Redesigning a Minibinder for Phosphoglycerate Mutase

The surface covered here is a mixed one: a helix offering small and greasy side chains, a strand and a loop adding more greasy ones, and acidic residues spaced around the edge. It belongs to the 2,3-diphosphoglycerate-dependent phosphoglycerate mutase of a gammaproteobacterium, an enzyme of glycolysis. The binder is a helical minibinder of 82 residues. All structures and binding outcomes below are computed from modelled interfaces; none was measured.

Target sequence: MKLFVMRHGEAAPQQASKILGGQTYNSDAERELTARGEREVEASTQWLREHYAEIDLAITSTLVRAQQTLDIVQTGIPLKQIEVSAEVTPSSDPEVFASALLARLQIEPAATVLVVSHMPFVCYLVSYLDAKVQAPLFPTAGIAVLDVDPLEMAGRLRSMTAPPEC

Starting binder sequence: SAEEYREALEILKRLGEEARSGDREELVKALESLGGDDPFFKKHLEKAKKAKSSRAWLKAFRLALHTVEYLTEKALAAAEAQ

Here is the predicted structure of the unmutated complex.
Amino acid sequence: MKLFVMRHGEAAPQQASKILGGQTYNSDAERELTARGEREVEASTQWLREHYAEIDLAITSTLVRAQQTLDIVQTGIPLKQIEVSAEVTPSSDPEVFASALLARLQIEPAATVLVVSHMPFVCYLVSYLDAKVQAPLFPTAGIAVLDVDPLEMAGRLRSMTAPPEC
Amino acid sequence: SAEEYREALEILKRLGEEARSGDREELVKALESLGGDDPFFKKHLEKAKKAKSSRAWLKAFRLALHTVEYLTEKALAAAEAQ
């Protein structure tokens, strides 16, 4: 099967503010895509559509910037099933997630799966599935394409795609 | 029953938390008591029993564990839909 591991698009930094003499911060989970981040994701989505007809299962993190990334992907390529998961956040364990995903795919196969997540999760997930690759760096909206055998919990990194500079 | 499936999921969660550092024979025995005749579960559990490294152990044991977990979650969903 094909596994697409995608880093969210460029996101706005956390903002600090003072309210009634204290400090209040916009949470990391609430950081949103920038206009540049949206254009990056549109470009990566076009690349996906040019090479693949559909995504059978899409999994995105609970963080806003990841969900916004998937919302844009959905505008350019059909997503048959969408899931929001707390198991693909920046602090999540990619080995546990991979085991759960591949166990599921043994029982309920999917030809194409997209995972939208964050650094460092995305790079460790790729290196876990392909033992010949050390944690590759992802540009924002970058996509790693892997061939994966769920029965062997083994993958091969086939390409890394970055959006062109706009 | 739904209650029994929920109890099994709690045990599976604890086994997952102990997979890296726990006693392998105790973990295997506990997982065997929860797993059925599923061929993927049996394949992965046998691979875990034969594992020579921590990496091979974790991969095989976690695949066996999450196979049982997924099947149990499906059974729970079906029971709650009745």

On the target, the greasy and small residues are S99, A100, L102, A103, I107, L151 and M153, with Q106 among them. The acids are E95, E108 and E152. The starting binder met them with helices 3 and 4, plus R20 from a loop. Each step below edited the template, meaning the best design so far.

Step 1. The edit was F40L/K43Q/H44M/L71V. In the template, helix 3 placed F40 on the target's Q106 and L151, K43 in a salt bridge with E152, and H44 on Q106 with a hydrogen bond. On helix 4, L71 packed on I107. The F40L/K43Q/H44M/L71V variant probably bound the target worse, so the template stayed. L40, Q43 and V71 made only slight contact, M44 kept its packing but not its hydrogen bond, and the binder's K74 lost its salt bridge with E108. Smaller side chains and a lost charge probably thinned the interface, though the four edits cannot be separated.

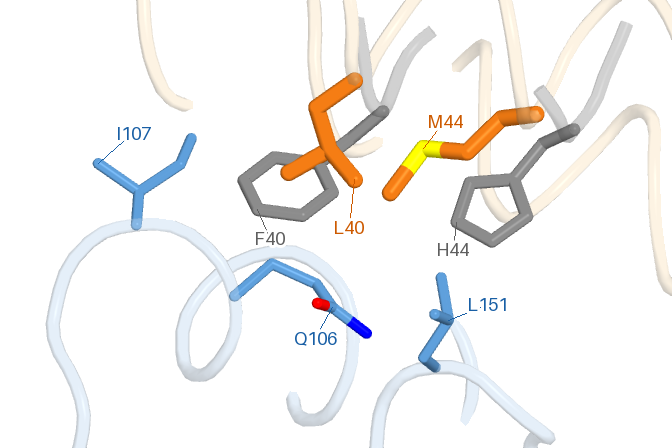
The edits F40L and H44M near target residues Q106, I107 and L151, with the old side chains gray, the new ones orange and the target blue. Each close-up shows one of several predicted models, with close polar atoms joined by dashes; some don't hold up in repeat predictions, and the text doesn't count them.

Step 2. The edit was R20M/F40V/K59L/Y70H. R20 formed a salt bridge with the target's E95, and F40 packed on Q106 and L151. On helix 4, K59 lay on Y128 and M153, while Y70 packed on R104, I107 and E108 and hydrogen-bonded to E108. So, the R20M/F40V/K59L/Y70H variant versus the template: it was predicted to bind far weaker, and was dropped. The model could not place it reliably, so no new contacts can be read. Losing the positive charge opposite E95 may have contributed.

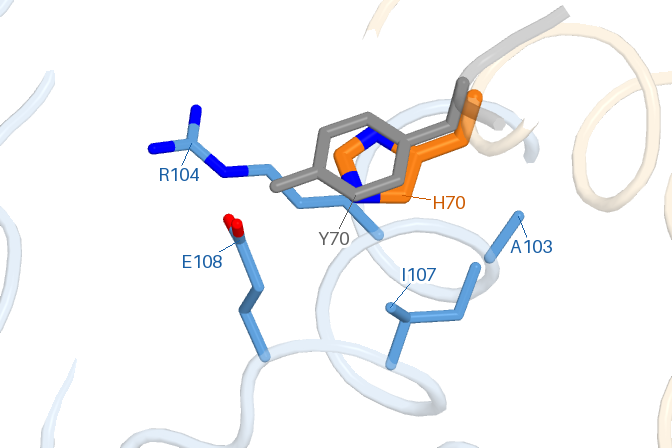
The edit Y70H near target residues A103, R104, I107 and E108.

Step 3. The edit was H44G, alone. H44, on helix 3, packed on the target's Q106 and hydrogen-bonded to it. Mutant H44G; predicted target binding diminished, and the template was kept. G44 made no lasting contact with the target, although the binder's K47 gained a hydrogen bond to the backbone of L151. Since nothing else changed, the loss belongs to this edit: glycine has no side chain with which to reach Q106.

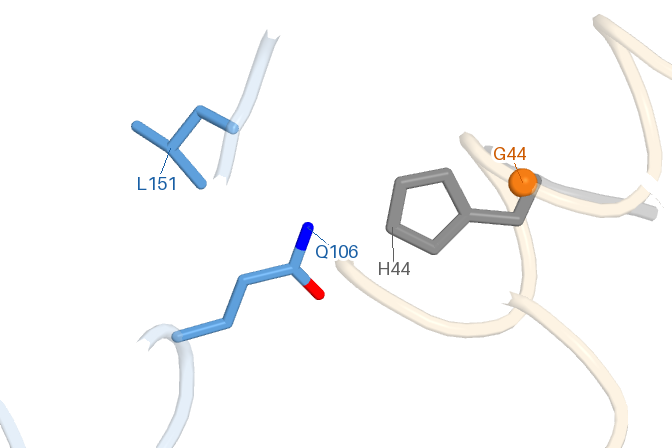
The edit H44G near target residues Q106 and L151.

Step 4. The edit was K43R/Y70L. K43 paired with the target's E152 from helix 3, while Y70, on helix 4, packed on R104, I107 and E108 and hydrogen-bonded to E108. The binder bearing K43R/Y70L was predicted to engage the target far less tightly than the template did, and went no further. Its pose was too uncertain to yield contacts. Arginine keeps the positive charge, but leucine cannot make tyrosine's hydrogen bond, which may be part of the cause.

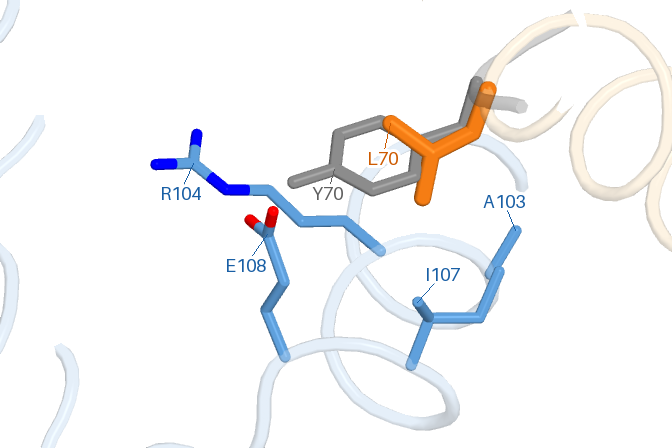
The edit Y70L near target residues A103, R104, I107 and E108.

Step 5. The edit was L63I/K74R, both on helix 4. L63 packed on the target's L102, A103 and M153, and K74 formed a salt bridge with E108. Here L63I/K74R was examined, and binding to the target was predicted to be diminished by it; the template stood. R74 kept the salt bridge. I63 still packed on M153 but exchanged L102 and A103 for S99. That shift in greasy contact may explain the drop, though K74R cannot be cleared.

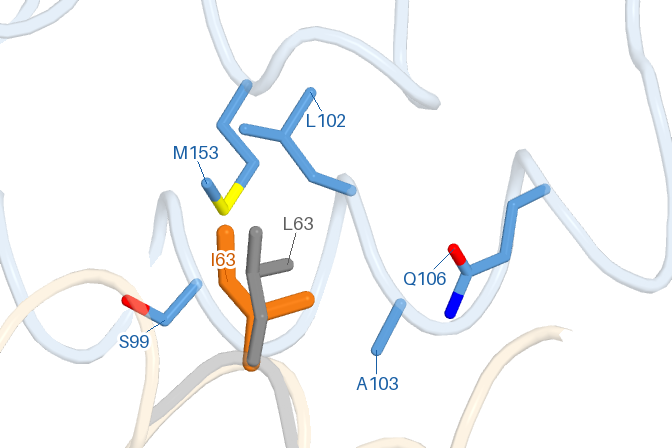
The edit L63I near target residues S99, L102, A103, Q106 and M153.

Step 6. The edit was K47R/H66V. K47, on helix 3, formed a salt bridge with the target's E152, and H66, on helix 4, packed against S99 and A100. The K47R/H66V variant bound the target much worse, probably, and the template was unchanged. With no trustworthy placement of the variant, the contacts do not say why. Arginine preserves the charge at 47, and valine replaces an aromatic, polar ring at 66, but the two effects remain tangled.

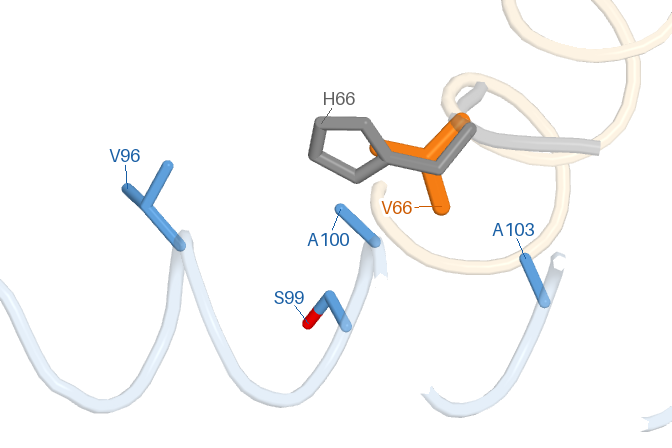
The edit H66V near target residues V96, S99, A100 and A103.

Step 7. The edit was K43E/L71I. K43 paired with the target's E152 from helix 3, and L71 packed on I107 from helix 4. So, the K43E/L71I variant versus the template: the two were predicted to bind about the same, and the template was retained. I71 still packed on I107, as expected of a greasy side chain of equal size. E43 made no lasting contact, and the binder's R20 lost its salt bridge with E95. The contacts do not explain why these losses cost so little.

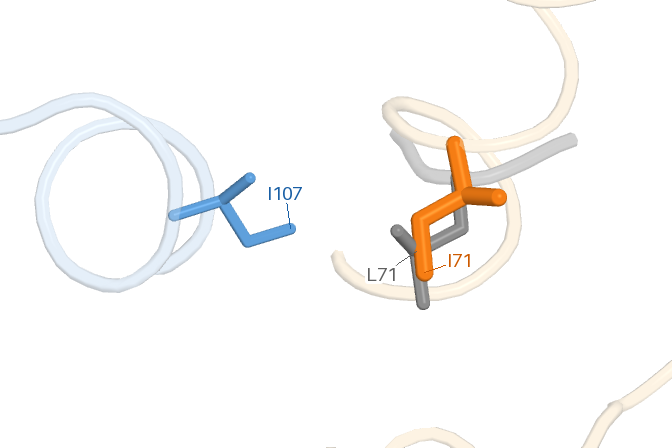
The edit L71I near target residue I107.

Step 8. The edit was L63Y/T67N, both on helix 4. L63 packed on the target's L102, A103 and M153, while T67 sat near A103, Q106 and I107 with only light contact. Mutant L63Y/T67N; target binding was strongly diminished, by prediction, and the template held. The model settled on no dependable pose. Tyrosine is larger than leucine and carries a polar group, so it may have fitted poorly among these residues, but T67N could share the blame.

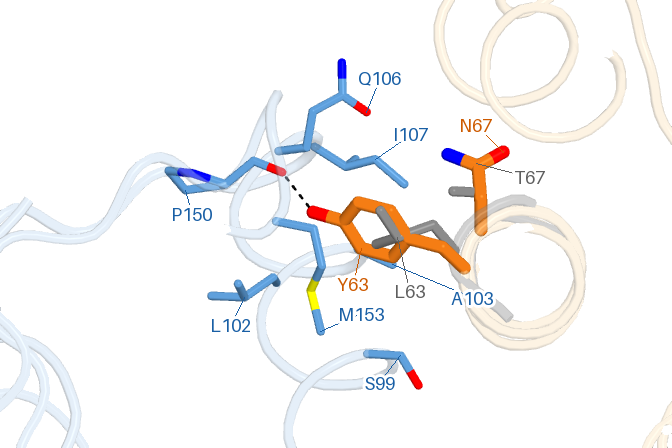
The edits L63Y and T67N near target residues S99, L102, A103, Q106, I107, P150 and M153.

Step 9. The edit was F40K/L63V. F40, on helix 3, packed on the target's Q106 and L151; L63, on helix 4, packed on L102, A103 and M153. The binder bearing F40K/L63V was predicted to engage the target more tightly than the template did, and it became the new template. K40 packed on the same two residues, V63 packed on S99 and M153, and the binder's T67 gained a hydrogen bond to Q106. H44 now packed on L151 instead of Q106. Lysine's long carbon chain can still cover a greasy neighbor, but the gain belongs to the pair.

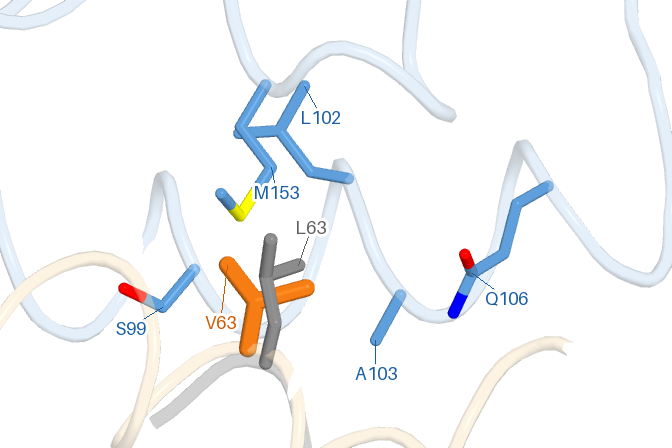
The edit L63V near target residues S99, L102, A103, Q106 and M153.

Step 10. The edit was K43S/V63H/T67Y/Y70D. In the new template, K43 paired with the target's E152 and V63 packed on S99 and M153. T67 hydrogen-bonded to Q106, and Y70 packed on R104, I107 and E108 with a hydrogen bond to E108. Here K43S/V63H/T67Y/Y70D was examined, and binding was predicted to be greatly diminished by it, so it was not carried forward. No firm pose emerged. One likely contributor is D70, which would put a negative charge near the acidic E108.

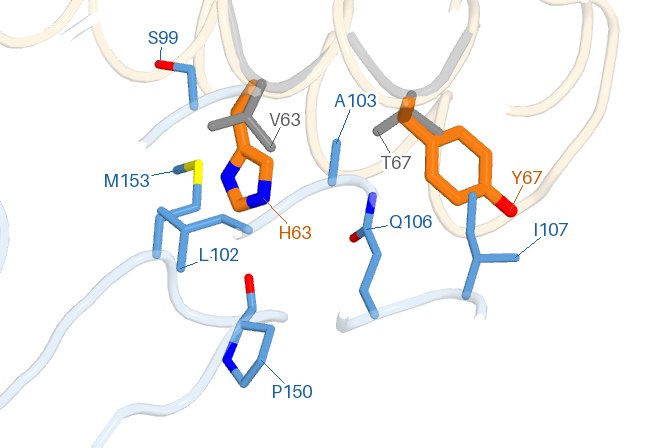
The edits V63H and T67Y, laid onto the earlier design's pose, near target residues S99, L102, A103, Q106, I107, P150 and M153.

Step 11. The edit was A60D/K74M, both on helix 4. A60 only grazed the target's M153, and K74 held a salt bridge with E108. The A60D/K74M variant probably bound the target worse, and the template remained. D60 still grazed M153, while M74 lost the salt bridge and made slight contact with I107. The binder's K43 also lost its salt bridge with E152, and K40 and H44 came off L151, although V63 gained packing on A103. Methionine has no charge to offer E108, a plausible part of the loss.

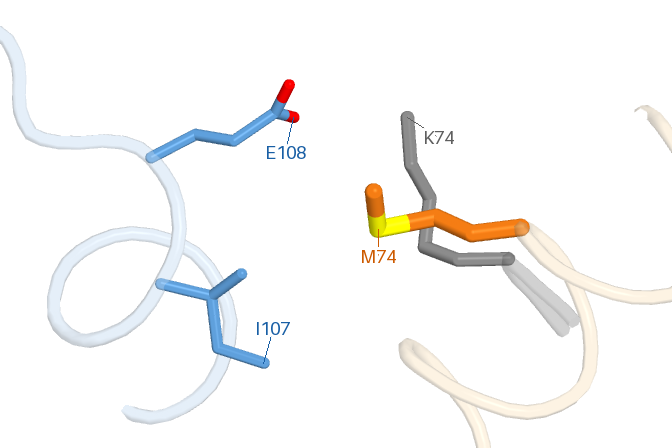
The edit K74M near target residues I107 and E108.

Step 12. The edit was H44N, alone. In the template, H44 hydrogen-bonded to the target's Q106 and packed on L151 and M153. So, the H44N variant versus the template: it was predicted to bind far tighter, and it became the template. N44 kept the hydrogen bond and the packing on M153. Around it, the binder's K47 gained packing on M153 and a hydrogen bond to the backbone of E152, and K40 moved from L151 to I107. The salt bridge from K43 and the hydrogen bond from T67 were lost. Asparagine is smaller than histidine yet still polar, which may have let the neighbors settle closer.

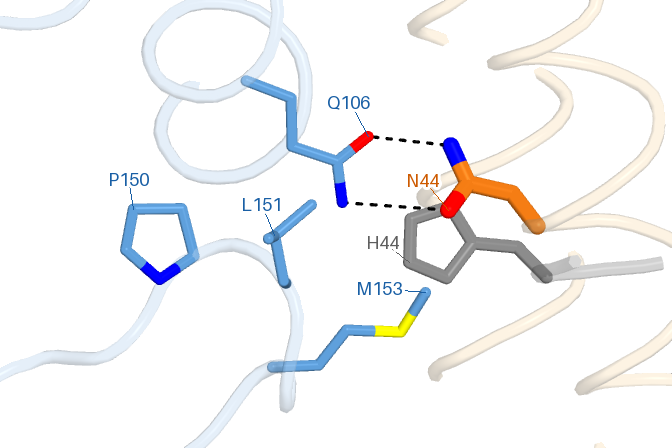
The edit H44N near target residues Q106, P150, L151 and M153.

Step 13. The edit was S53N/V63A. S53, in a loop, had no lasting contact with the target, while V63, on helix 4, packed on S99, L102, A103 and M153. Mutant S53N/V63A; target binding was predicted to be severely diminished, and the template was kept. The variant's pose could not be trusted. Alanine is smaller than valine and would probably fill less of this greasy patch, though S53N was not tested apart.

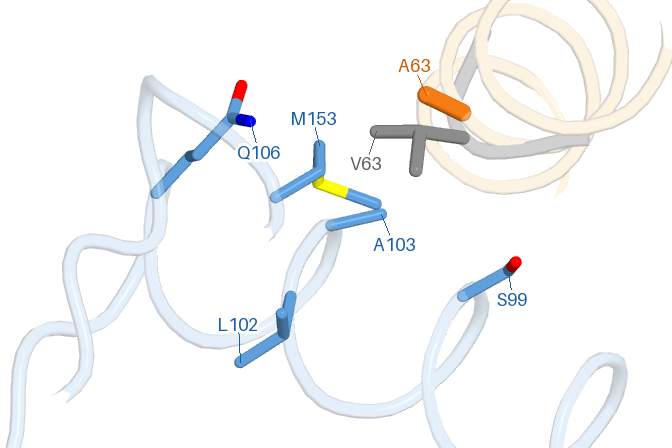
The edit V63A near target residues S99, L102, A103, Q106 and M153.

Step 14. The edit was A2I/E7R/K43M/R55A. A2 and E7, on helix 1, and K43, on helix 3, had no lasting contact with the target; R55, on helix 4, lightly touched S127 and Y128. The binder bearing A2I/E7R/K43M/R55A was predicted to engage the target more tightly than the template did, and all four edits were carried forward. M43 now packed on L151, greasy against greasy, which may have helped. I2 and R7 touched nothing, A55 lost its light contact, and the binder's K47 lost its salt bridge with E152 and its packing on M153. Which edit brought the gain is unknown.

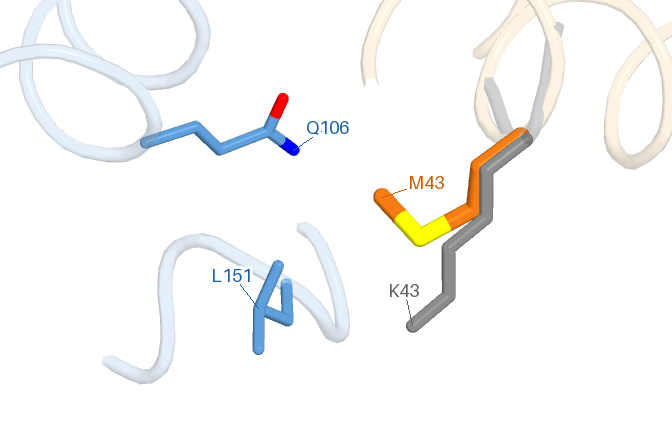
The edit K43M near target residues Q106 and L151.

Step 15. The edit was R20Q/N44R/K47D/K59R. R20 paired with the target's E95, N44 hydrogen-bonded to Q106 and packed on M153, and K47 hydrogen-bonded to the backbone of L151. K59 packed on Y128 and M153 and hydrogen-bonded to their backbones. Here R20Q/N44R/K47D/K59R was examined, and binding was predicted to be greatly diminished by it; the template stayed. Q20 lost its contact and D47 only brushed M153. R44 packed on Q106 and M153 with hydrogen bonds to the backbones of P150 and L151, and R59 kept its contacts and added a hydrogen bond to Y128. The likelier trouble is at 20 and 47, where positive charge near the target's acids was given up.

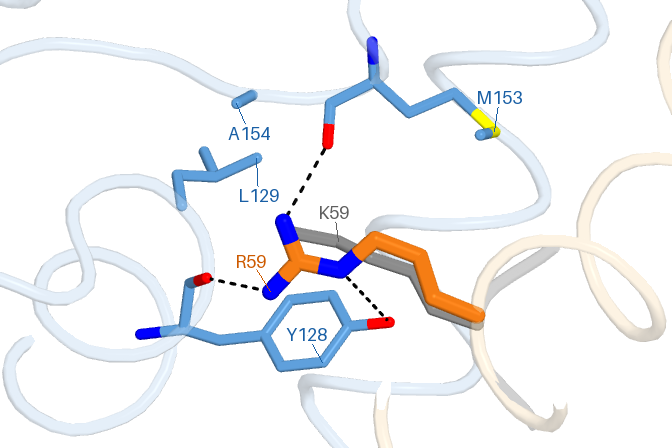
The edit K59R near target residues Y128, L129, M153 and A154.

The best design overall was the one from step 14, predicted to bind far better than the starting binder.

Final binder sequence: SIEEYRRALEILKRLGEEARSGDREELVKALESLGGDDPKFKMNLEKAKKAKSSAAWLKAFRVALHTVEYLTEKALAAAEAQ

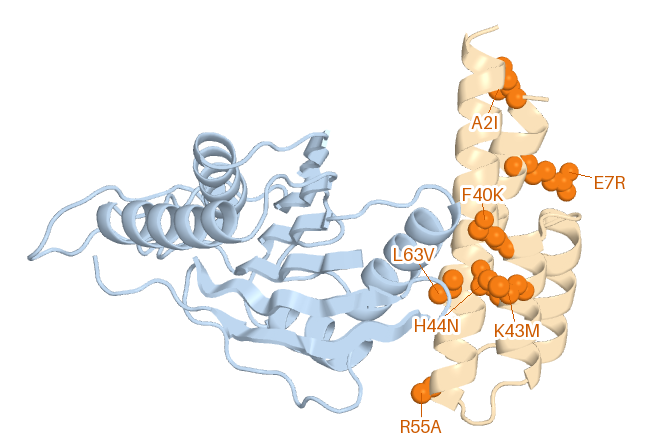
The whole final complex, with the target pale blue, the binder pale orange and the side chains that differ from the start shown as orange spheres.

What this target wants from a binder, as far as the predictions favor anything, is a snug greasy center with polar and positive groups around it. Position 44 gives the clearest lesson, because two edits there were tested alone: a small polar asparagine that reaches Q106 was favored over histidine, and glycine was disfavored. Position 63 seems to want a mid-sized greasy side chain, with valine in the best design; tyrosine, histidine and alanine all appeared in much weaker variants, always with other edits. Position 40 accepted lysine, and position 43 accepted methionine against L151, each within a winning group. Position 43 also tolerated glutamate once, so its salt bridge looks dispensable.

Y70 is best kept: histidine, leucine and aspartate each came with a large predicted loss, though never alone. Leucine or isoleucine suits position 71, beside I107. Lysine at 74 and arginine at 20 and 62 face the acids E108 and E95; 62 was never edited, and the evidence for the other two is shared with companion edits. K47, K59 and H66 are also safer left alone. Avoid stripping positive charge from the acidic edge, and avoid oversized, undersized or strongly polar groups in the patch around S99, L102, A103 and M153.